# A nanobody against a Peregrinibacteria Nudix hydrolase domain

The target is a Nudix hydrolase domain-containing protein from Candidatus Peregrinibacteria; the sequence shown may be just one domain. The binding site spans several strands, nearby loops and the edge of a helix.

Target sequence: MKELYSGHGWHVTLEEAPLPNGKTKTIARVRRCDTAHVIAITERGNVLLLREYRPFFGGYIWMLPTGRVNKEPDPKTAALRELQEETGYRAEEITFLCSGNHSEGFPTMNHIFVAGKLTHDPLPQDETELIEVHECSVAEAIDKVCSESHVHMPSAYGLLRYARENGL

Starting nanobody: DVQLQESGGGLVQAGGSLRLSCAASGSTEPFYLMGWWRQAPGKEREFVARINNLGNAELADSVKGRFTISIDSAENTLALQMNRLKPEDTAVYYCFAWRPDDYWGQGTQVTVSS

Predicted starting complex, target first:
């Protein structure tokens, strides 16, 4: 494995991948820490959805509460912290929904959780995070996230997966 | 029950090397994440290295270039190769694994003398 770049939380590497025919293929990987994403369900059965400014997209997008799994041991702990930081709600229940990735060149895992029994207990917010918290139905959240020109894919997949598994 | 067992700790002179291993027993299912954390006397437990089940490794800045994390998925065994050890690396090293539940090893002492 050969490192091509390391900086700003990004690591780009080359490696030789063995193929079933006995040959090898050079592949590149862009490495980052895993992420945690939260479907926070209110007592009304609605979801907390963020309208967040994202410099990478040059505008506001709809997305789930999302954060890096960096200093925490596990994605669940990261999910709870990020939910509280971004929405002001602490969850007393949290269950694992699924993990996955959506790009071969990015071996980062996206870990998706469902949280409930929310209590308003805000934490200090980063002034560089521009976030509005909206409560909407699961169906409305799916429409908002999936209709963006810049779809946040872990949010879209998580909401669709949740809706399917709960007959929604 | 899943159990994590560390091995390979000990006493080493500064500049030396050690290889820690962590074997998981009690389950055949792979973990989503495995890693190493350490705790020096009087300090908080701190992140050392982590690897997901796609082979994506992350190391703390303080150990980059000196430590390497790897996993043998066939043996379900995690390793930490520690090179160019410093007295500041002295700590109890804990194996960690996640498969929606947290699993922690008992820890293994690493002592680096001047």
């Amino acid at each position: 494995m050969k490192e091509l770049y390391s900086g700003h939380g990004w690591h780009v590497t080359l490696e030789e991948a063995p193929l079933p025919n006995g040959k090898t293929k050079t592949i590149a990987r862009v490495r980052r820490c895993d992420t945690a994403h939260v479907i926070a369900i209110t007592e009304r059965g609605n979801v907390l959805l963020l309208r967040e400014y994202r410099p990478f997209f040059g505008g506001y997008i709809w997305m789930l509460p999302t954060g890096r799994v960096n200093k925490e041991p596990d994605p669940k702990t990261a999910a709870l912290r990020e939910l509280q930081e971004e929405t002001g709600y602490r969850a007393e229940e949290i269950t694992f929904l699924c993990s996955g990735n959506h790009s071969e060149g990015f071996p980062t895992m996206n870990h998706i959780f469902v949280a409930g029994k929310l209590t308003h207990d805000p934490l200090p917010q980063d002034e560089t995070e521009l976030i509005e918290v909206h409560e909407c139905s699961v169906a409305e959240a799916i429409d908002k996230v999936c209709s963006e020109s810049h779809v946040h894919m872990p949010s879209a997949y998580g909401l669709l997966r949740y809706a399917r598994e709960n007959g929604l | 029950d899943v159990q994590l067992q560390e091995s390979g700790g000990g006493l080493v002179q500064a500049g030396g090397s050690l290889r820690l291993s962590c074997a998981a027993s009690g389950s055949t299912e792979p973990f989503y994440l495995m890693g190493w954390w350490r705790q020096a006397p009087g300090k908080e437990r701190e992140f050392v290295a982590r690897i997901n089940n796609l082979g994506n490794a992350e190391l703390a800045d303080s150990v980059k270039g000196r430590f390497t994390i790897s996993i043998d998925s066939a043996e379900n065994t995690l390793a930490l190769q520690m090179n160019r050890l410093k007295p500041e690396d002295t700590a109890v090293y804990y194996c960690f694994a996640w498969r929606p539940d947290d699993y922690w090893g008992q820890g293994t002492q690493v002592t680096v003398s001047s």

Numbering is sequential along each chain, with no antibody scheme applied. All structures and binding effects here are model predictions, and experiments might show otherwise. Mutations are always in the binder, and each trial is built on the current lead and compared with it.

## The target's 69–74 loop and Asp34

Trial 1 combines p.Arg50Gly, p.Asn52Val and p.Phe96Tyr, and is expected to be a much weaker binder. In the starting design, binder Arg50 hydrogen-bonds to the backbone of target Val69, Asn70 and Glu72, binder Asn52 to target Asp34 and the Pro107 backbone, and binder Phe96 rests on target Pro73 and Asp74. Neither glycine nor valine has a side chain that can hydrogen-bond, which may be why the variant finds no reliable placement.

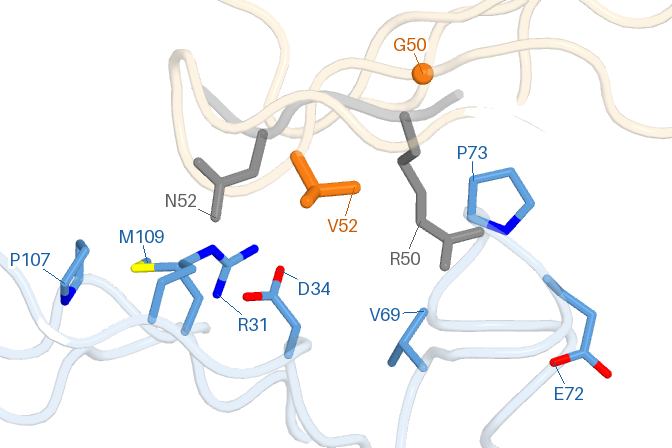
The sites of p.Asn52Val and p.Arg50Gly near target Asp34, Val69, Glu72 and Pro107, with old side chains gray, new ones orange and target residues blue. Dashes in these pictures mark polar contacts in a single prediction; the description keeps to bonds found in a majority of the models.

With p.Tyr32Phe, p.Leu33Arg and p.Asp102Val, trial 2 comes out about level in the prediction. Binder Leu33 touches only target Pro75, whereas arginine also reaches His111, forms a salt bridge with Asp34 and hydrogen-bonds to the Glu72 backbone, a bond that binder Arg50 gives up. Binder Val102 removes a negative charge beside target Asp74, and binder Phe32 adds target Met109 to its contacts with Phe96 and Ser99. These apparent gains leave the tie unexplained, and the start remains the current lead.

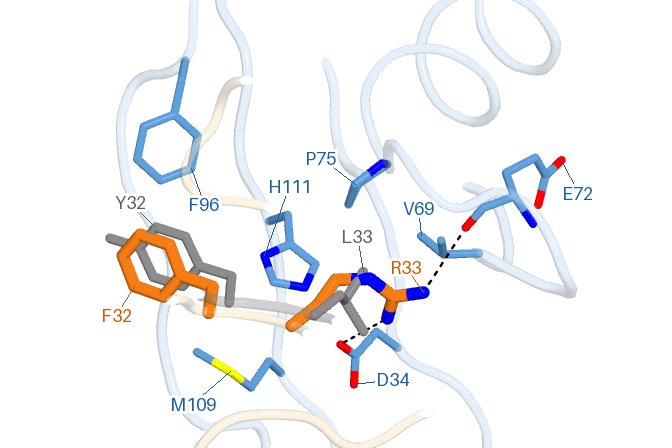
Mutations p.Leu33Arg and p.Tyr32Phe, with target Asp34, Glu72, Pro75, Phe96 and Met109.

Trial 3 introduces p.Arg50Thr, p.Pro100Ile and p.Asp102Gly, and the predicted effect is strongly negative. No dependable complex emerges. Threonine is probably too short to reach the target loop as binder Arg50 does, though the changes in CDR3, where Pro100 meets target Phe96, could also be responsible.

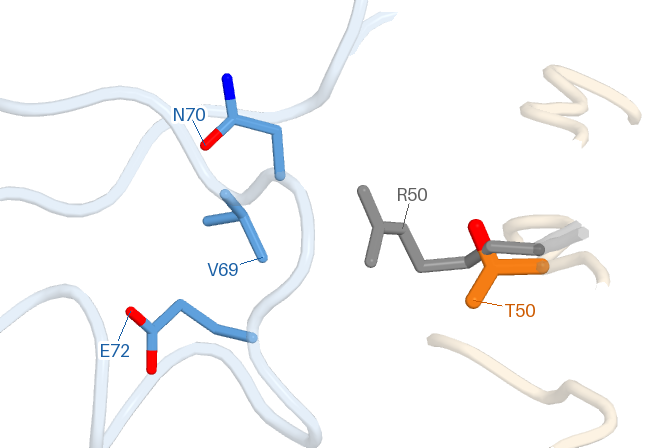
Mutation p.Arg50Thr beside target Val69, Asn70 and Glu72.

In trial 4, p.Leu33Gly, p.Arg50Ser and p.Leu54Arg give a far poorer predicted binder, again without a settled pose. The first two remove side chains that reach target Pro75 and the 69–74 loop. The third puts a charge where binder Leu54 lies against target Asn101, Pro107 and Met109, a largely nonpolar patch that may tolerate it badly.

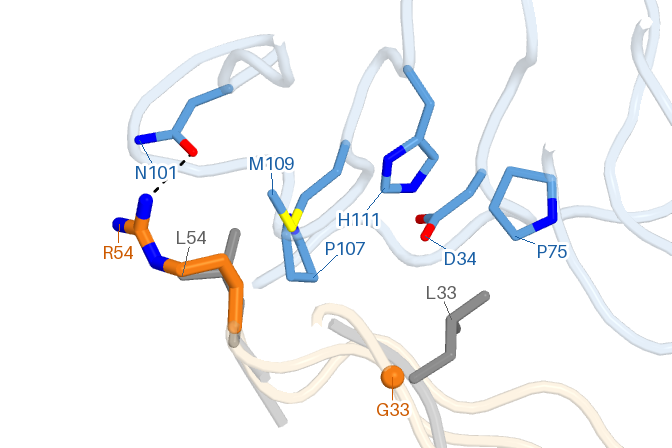
Mutations p.Leu54Arg and p.Leu33Gly, with target Pro75, Asn101, Pro107 and Met109.

Trial 5, with p.Leu33Arg, p.Pro100Ala and p.Asp102Val, comes out far ahead in the prediction. Binder Arg33 again pairs with target Asp34 and bonds to the Glu72 backbone, and binder Val102 meets target Asp74 without repulsion. Binder Ala100 keeps the contact with target Phe96, while binder Tyr32 and Asn53 now touch target Met109.

The only differences from trial 2 are the retained Tyr32 and the new Ala100, so either or both must account for the gap. Perhaps removing proline lets CDR3 settle more comfortably. All three mutations are carried forward as the current lead.

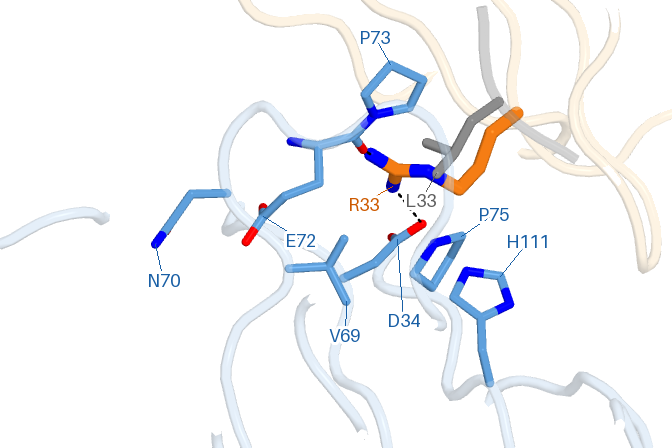
Mutation p.Leu33Arg among target Asp34, Glu72, Pro75 and His111.

## The sheet face and the Pro107 loop

The predicted effect of p.Asn52Trp, p.Ala100Val and p.Val102Phe in trial 6 is heavily negative, and the binding mode is left uncertain. All three add bulk. Tryptophan seems ill suited to the spot where binder Asn52 bridges target Asp34 and the Pro107 backbone, and the larger CDR3 residues may crowd target Phe96 and Asp74.

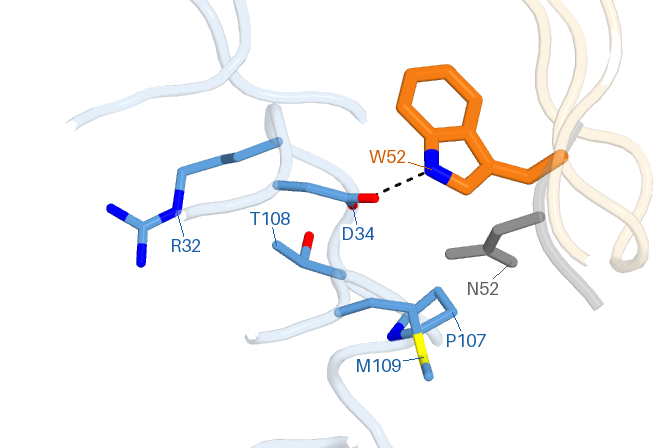
Mutation p.Asn52Trp near target Asp34, Pro107 and Met109.

Trial 7 makes p.Arg33Ile, p.Trp98Phe and p.Ala100Pro, and falls far behind in the prediction. Binder Ile33 keeps only target Pro75, losing the Asp34 salt bridge, the Glu72 backbone bond and the His111 contact. Binder Phe98 still covers target Pro75, Phe96 and Phe113, but lacks tryptophan's hydrogen bond to Asp74 and its contact with His111. The lost salt bridge is a plausible cause, although the restored proline, still against target Phe96, may contribute.

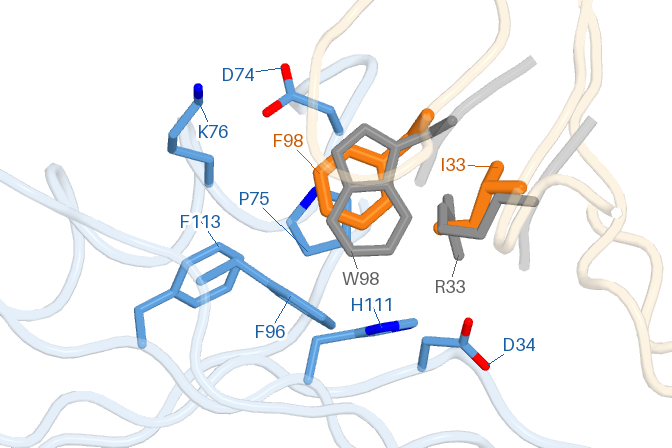
Mutations p.Trp98Phe and p.Arg33Ile, with target Asp34, Asp74, Pro75, Phe96 and His111.

Carrying p.Asn52Ser, p.Leu54Glu and p.Glu58Val, trial 8 is expected to be a much weaker binder, with no trustworthy pose. Serine probably cannot span target Asp34 and Pro107 as asparagine does, and glutamate brings a charge to the patch around target Met109. Binder Glu58 has no consistent target contact to lose.

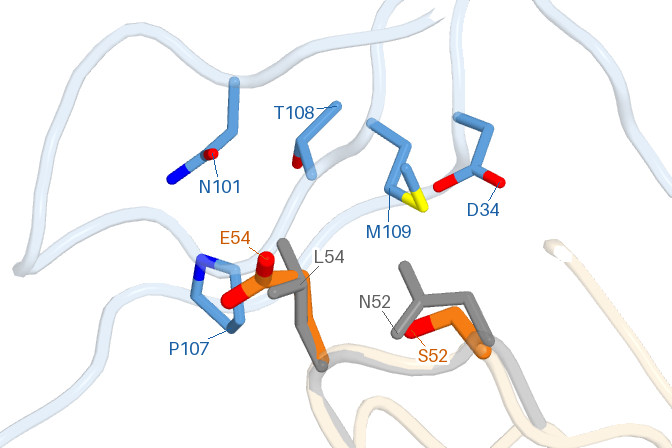
Mutations p.Leu54Glu and p.Asn52Ser, laid onto the earlier design's pose, with target Asp34, Asn101, Pro107 and Met109.

Trial 9 brings p.Ala57Thr, p.Phe96Tyr and p.Ala100Leu, and is a far poorer predicted binder. In the current lead, binder Ala57 only grazes target Arg31, binder Phe96 sits on target Pro73, and binder Ala100 on target Phe96. The added hydroxyls or the longer leucine might disturb this fit, but without a credible pose the cause stays open.

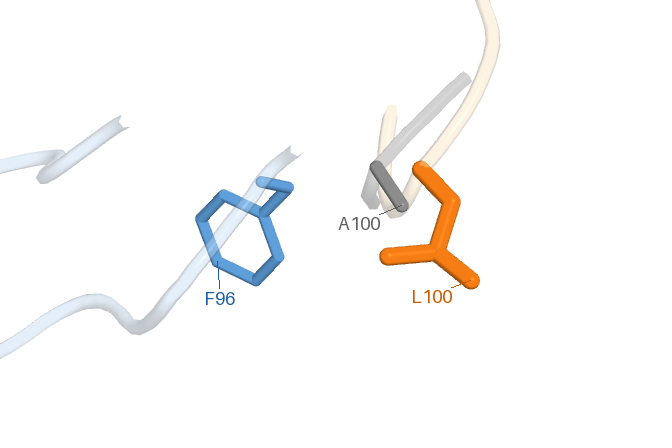
Mutation p.Ala100Leu next to target Phe96.

For p.Arg50Gly, p.Asn52Ser and p.Ala100Gly in trial 10, the predicted effect is sharply negative, and the model cannot place the binder convincingly. Each side chain shrinks. Binder Arg50's remaining bond, to the backbone of target Asn70, cannot survive, and the contacts of binder Asn52 and Ala100 presumably thin out too.

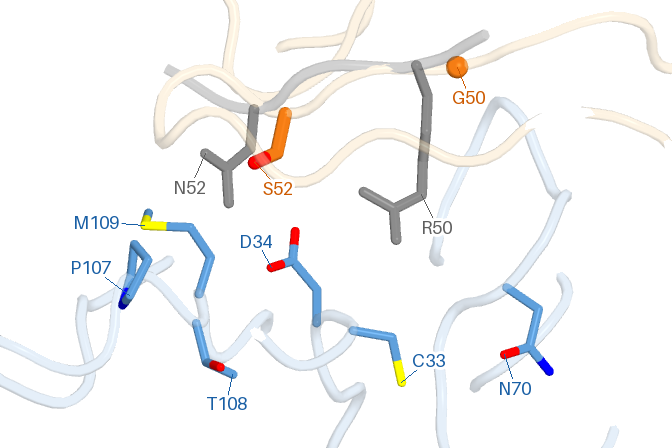
Mutations p.Asn52Ser and p.Arg50Gly, with target Asp34, Asn70 and Pro107.

Trial 11 tests p.Arg33Lys, p.Asn56Gly and p.Glu58Ser, and lands well behind in the prediction, its pose unresolved. Lysine keeps the charge but may not engage target Asp34 and the Glu72 backbone together as arginine's broad guanidinium does. Glycine also removes the binder Asn56 side chain, which lies by target Pro107 and the Arg32 backbone, so lysine cannot be singled out.

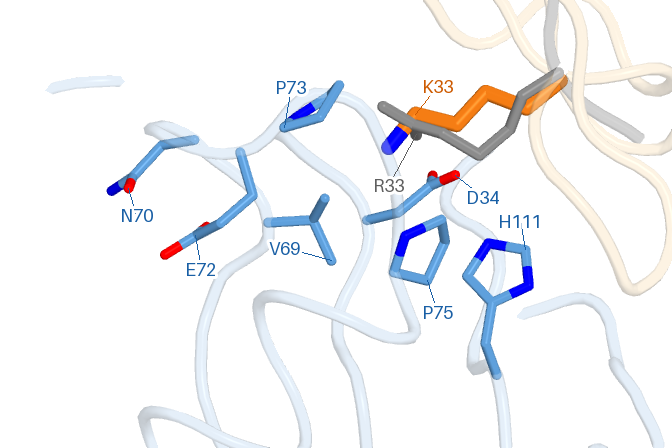
Mutation p.Arg33Lys near target Asp34, Glu72, Pro75 and His111.

## Around target Lys71, Arg31 and Phe96

With p.Arg50Leu, p.Asn53Ile and p.Trp98Phe, trial 12 is expected to be a stronger binder. Binder Leu50 trades the backbone bond to target Asn70 for packing against Lys71. It may supply bulk that glycine, serine and threonine lack, without setting a positive charge beside a lysine. Binder Ile53 offers target Met109 a more hydrophobic partner than asparagine.

Binder Phe98 gives up the hydrogen bond to target Asp74 and the Phe113 contact, but stays against Asp74, Pro75, Phe96 and His111. Since it also appears in trial 7, that loss more likely stems from positions 33 or 100. No mutation here can be credited alone, and all three join the current lead.

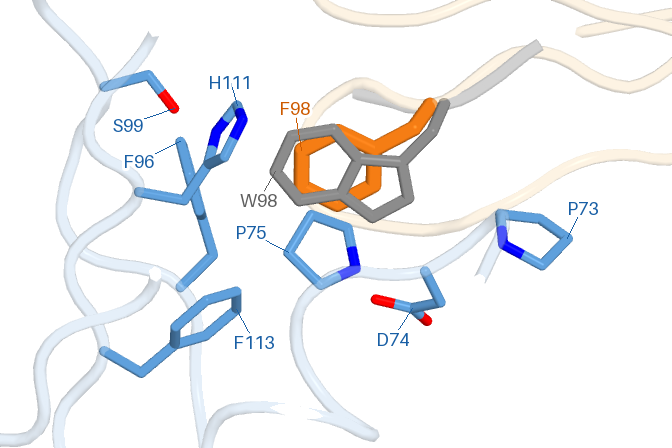
Mutation p.Trp98Phe among target Asp74, Pro75, Phe96, His111 and Phe113.

Trial 13 applies p.Asn56Arg, p.Ala57Leu and p.Asp101Glu, giving a much poorer predicted binder. Binder Arg56 keeps the bond to the target Arg32 backbone but loses the one Asn56 makes to Arg31 in the current lead, possibly through charge repulsion. Binder Leu57 merely brushes target Met1 and Arg31. Binder Glu101 loses aspartate's salt bridge to target Lys76, suggesting that length matters as well as charge.

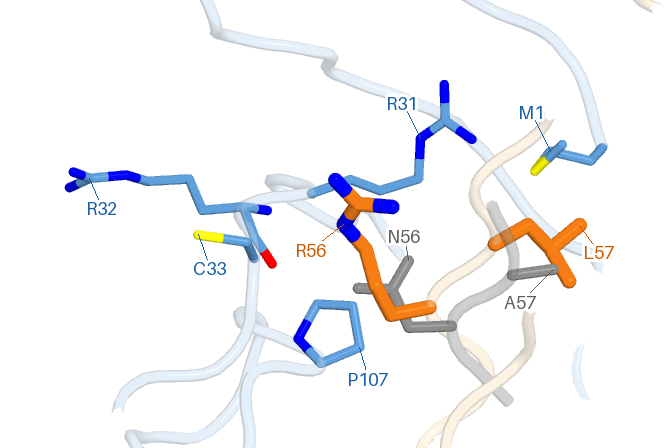
Mutations p.Asn56Arg and p.Ala57Leu, with target Met1, Arg31, Arg32 and Pro107.

Together, p.Asn56His, p.Glu58Tyr and p.Phe98Thr put trial 14 far behind in the prediction, with no clear docking position. Threonine probably cannot fill the space that binder Phe98 occupies between target Pro75, Phe96 and His111. The other changes may upset binder Asn56's hydrogen bonds and the contact binder Glu58 now has with target Lys71.

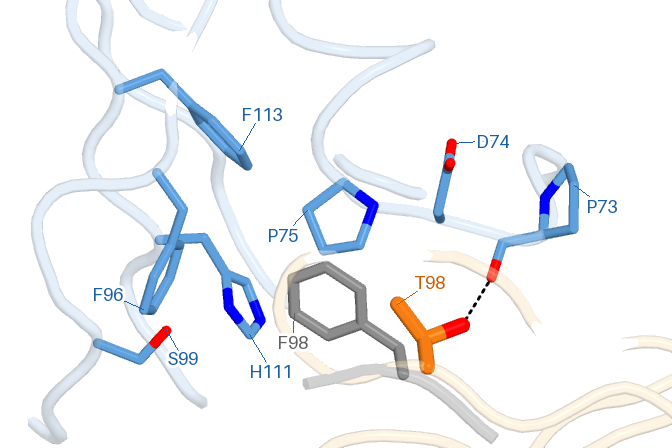
Mutation p.Phe98Thr, with target Asp74, Pro75, Phe96 and His111.

Trial 15 uses p.Tyr32Asn, p.Arg33Trp and p.Ile53Tyr; the predicted effect is strongly negative and the pose unreliable. Asparagine offers little to replace the binder Tyr32 ring against target Phe96, Ser99, Met109 and His111. Tryptophan cannot form a salt bridge with target Asp34, and tyrosine may be too large beside target Met109.

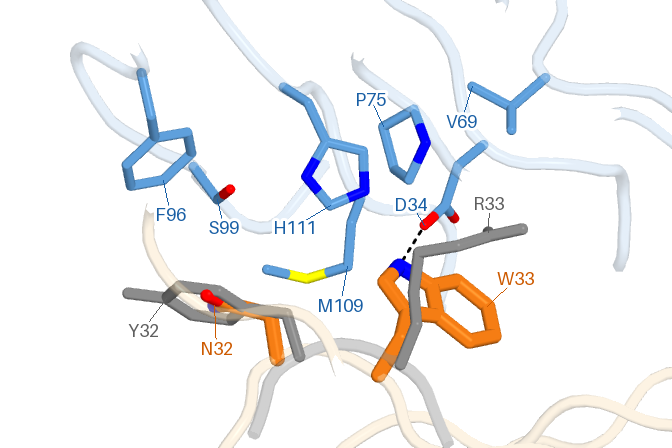
Mutations p.Arg33Trp and p.Tyr32Asn, with target Asp34, Phe96, Ser99, Met109 and His111.

In trial 16, p.Tyr32His, p.Phe96Trp and p.Ala100Trp yield a poorer predicted binder. Binder His32 loses target Phe96, while binder Trp96 simply keeps target Pro73. Binder Trp100 still meets target Phe96 and adds a backbone hydrogen bond to Lys76, but binder Asp101 ends up near the like charge of target Asp74. That repulsion and the smaller ring at 32 may outweigh the new bond.

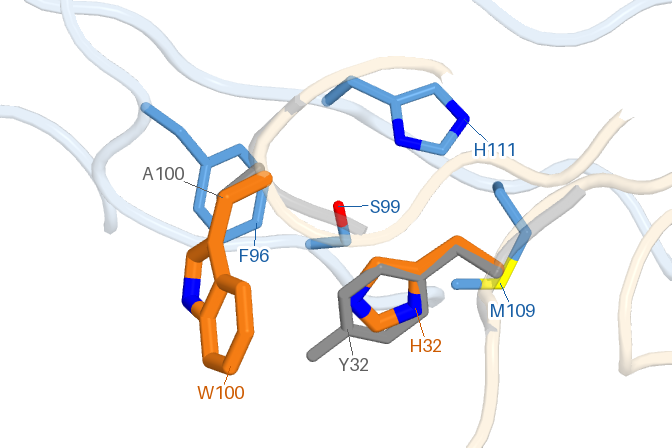
Mutations p.Tyr32His and p.Ala100Trp, with target Phe96, Ser99, Met109 and His111.

Trial 17, with p.Asn52Thr, p.Ala57Glu and p.Asp101Val, is expected to be a weaker binder. Binder Thr52 scarcely reaches target Asp34 and makes neither of asparagine's hydrogen bonds. Binder Glu57 finds no lasting partner, and binder Val101 forfeits the salt bridge to target Lys76. The lost polar links probably explain the decline.

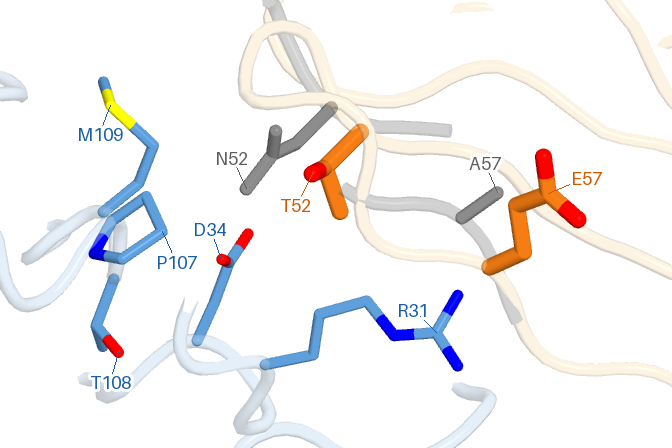
Mutations p.Asn52Thr and p.Ala57Glu near target Arg31, Asp34, Pro107 and Met109.

## What this target wants from a binder

The best design is that of trial 12, carrying p.Leu33Arg, p.Arg50Leu, p.Asn53Ile, p.Trp98Phe, p.Pro100Ala and p.Asp102Val. It is expected to be a much stronger binder than the start, though its modelled interface is only moderately certain.

Final nanobody: DVQLQESGGGLVQAGGSLRLSCAASGSTEPFYRMGWWRQAPGKEREFVALINILGNAELADSVKGRFTISIDSAENTLALQMNRLKPEDTAVYYCFAFRADVYWGQGTQVTVSS

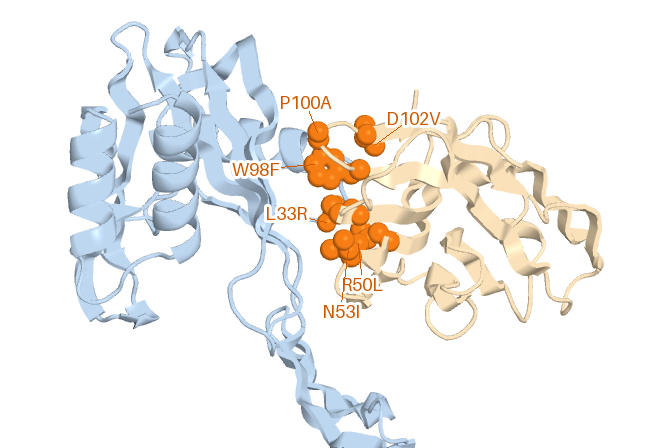
The whole final complex, with the target pale blue, the binder pale orange and side chains that differ from the start as orange spheres.

Mutations always come in groups, so preferences at single positions are inferences. The predictions favor a polar core in which binder Arg33 and Asn52 both engage target Asp34 and nearby backbone. Binder Asn56 at target Arg31 and binder Asp101 at target Lys76 support it from the edges.

Around that core, they favor aromatic rings at binder positions 32 and 98 over the target's Phe96 and His111, and aliphatic side chains at 53 and 54 against target Met109. Along the target's 69–74 loop, the favored binder residues are Leu50 beside Lys71, Phe96 on Pro73 and a neutral Val102 beside Asp74. Alanine appears to suit binder position 100.

The predictions argue against replacing binder Arg33 or Asn52, even conservatively, and against very small residues at 50, charges at 54, loss of the ring at 32 or 98, and an acid close to target Asp74.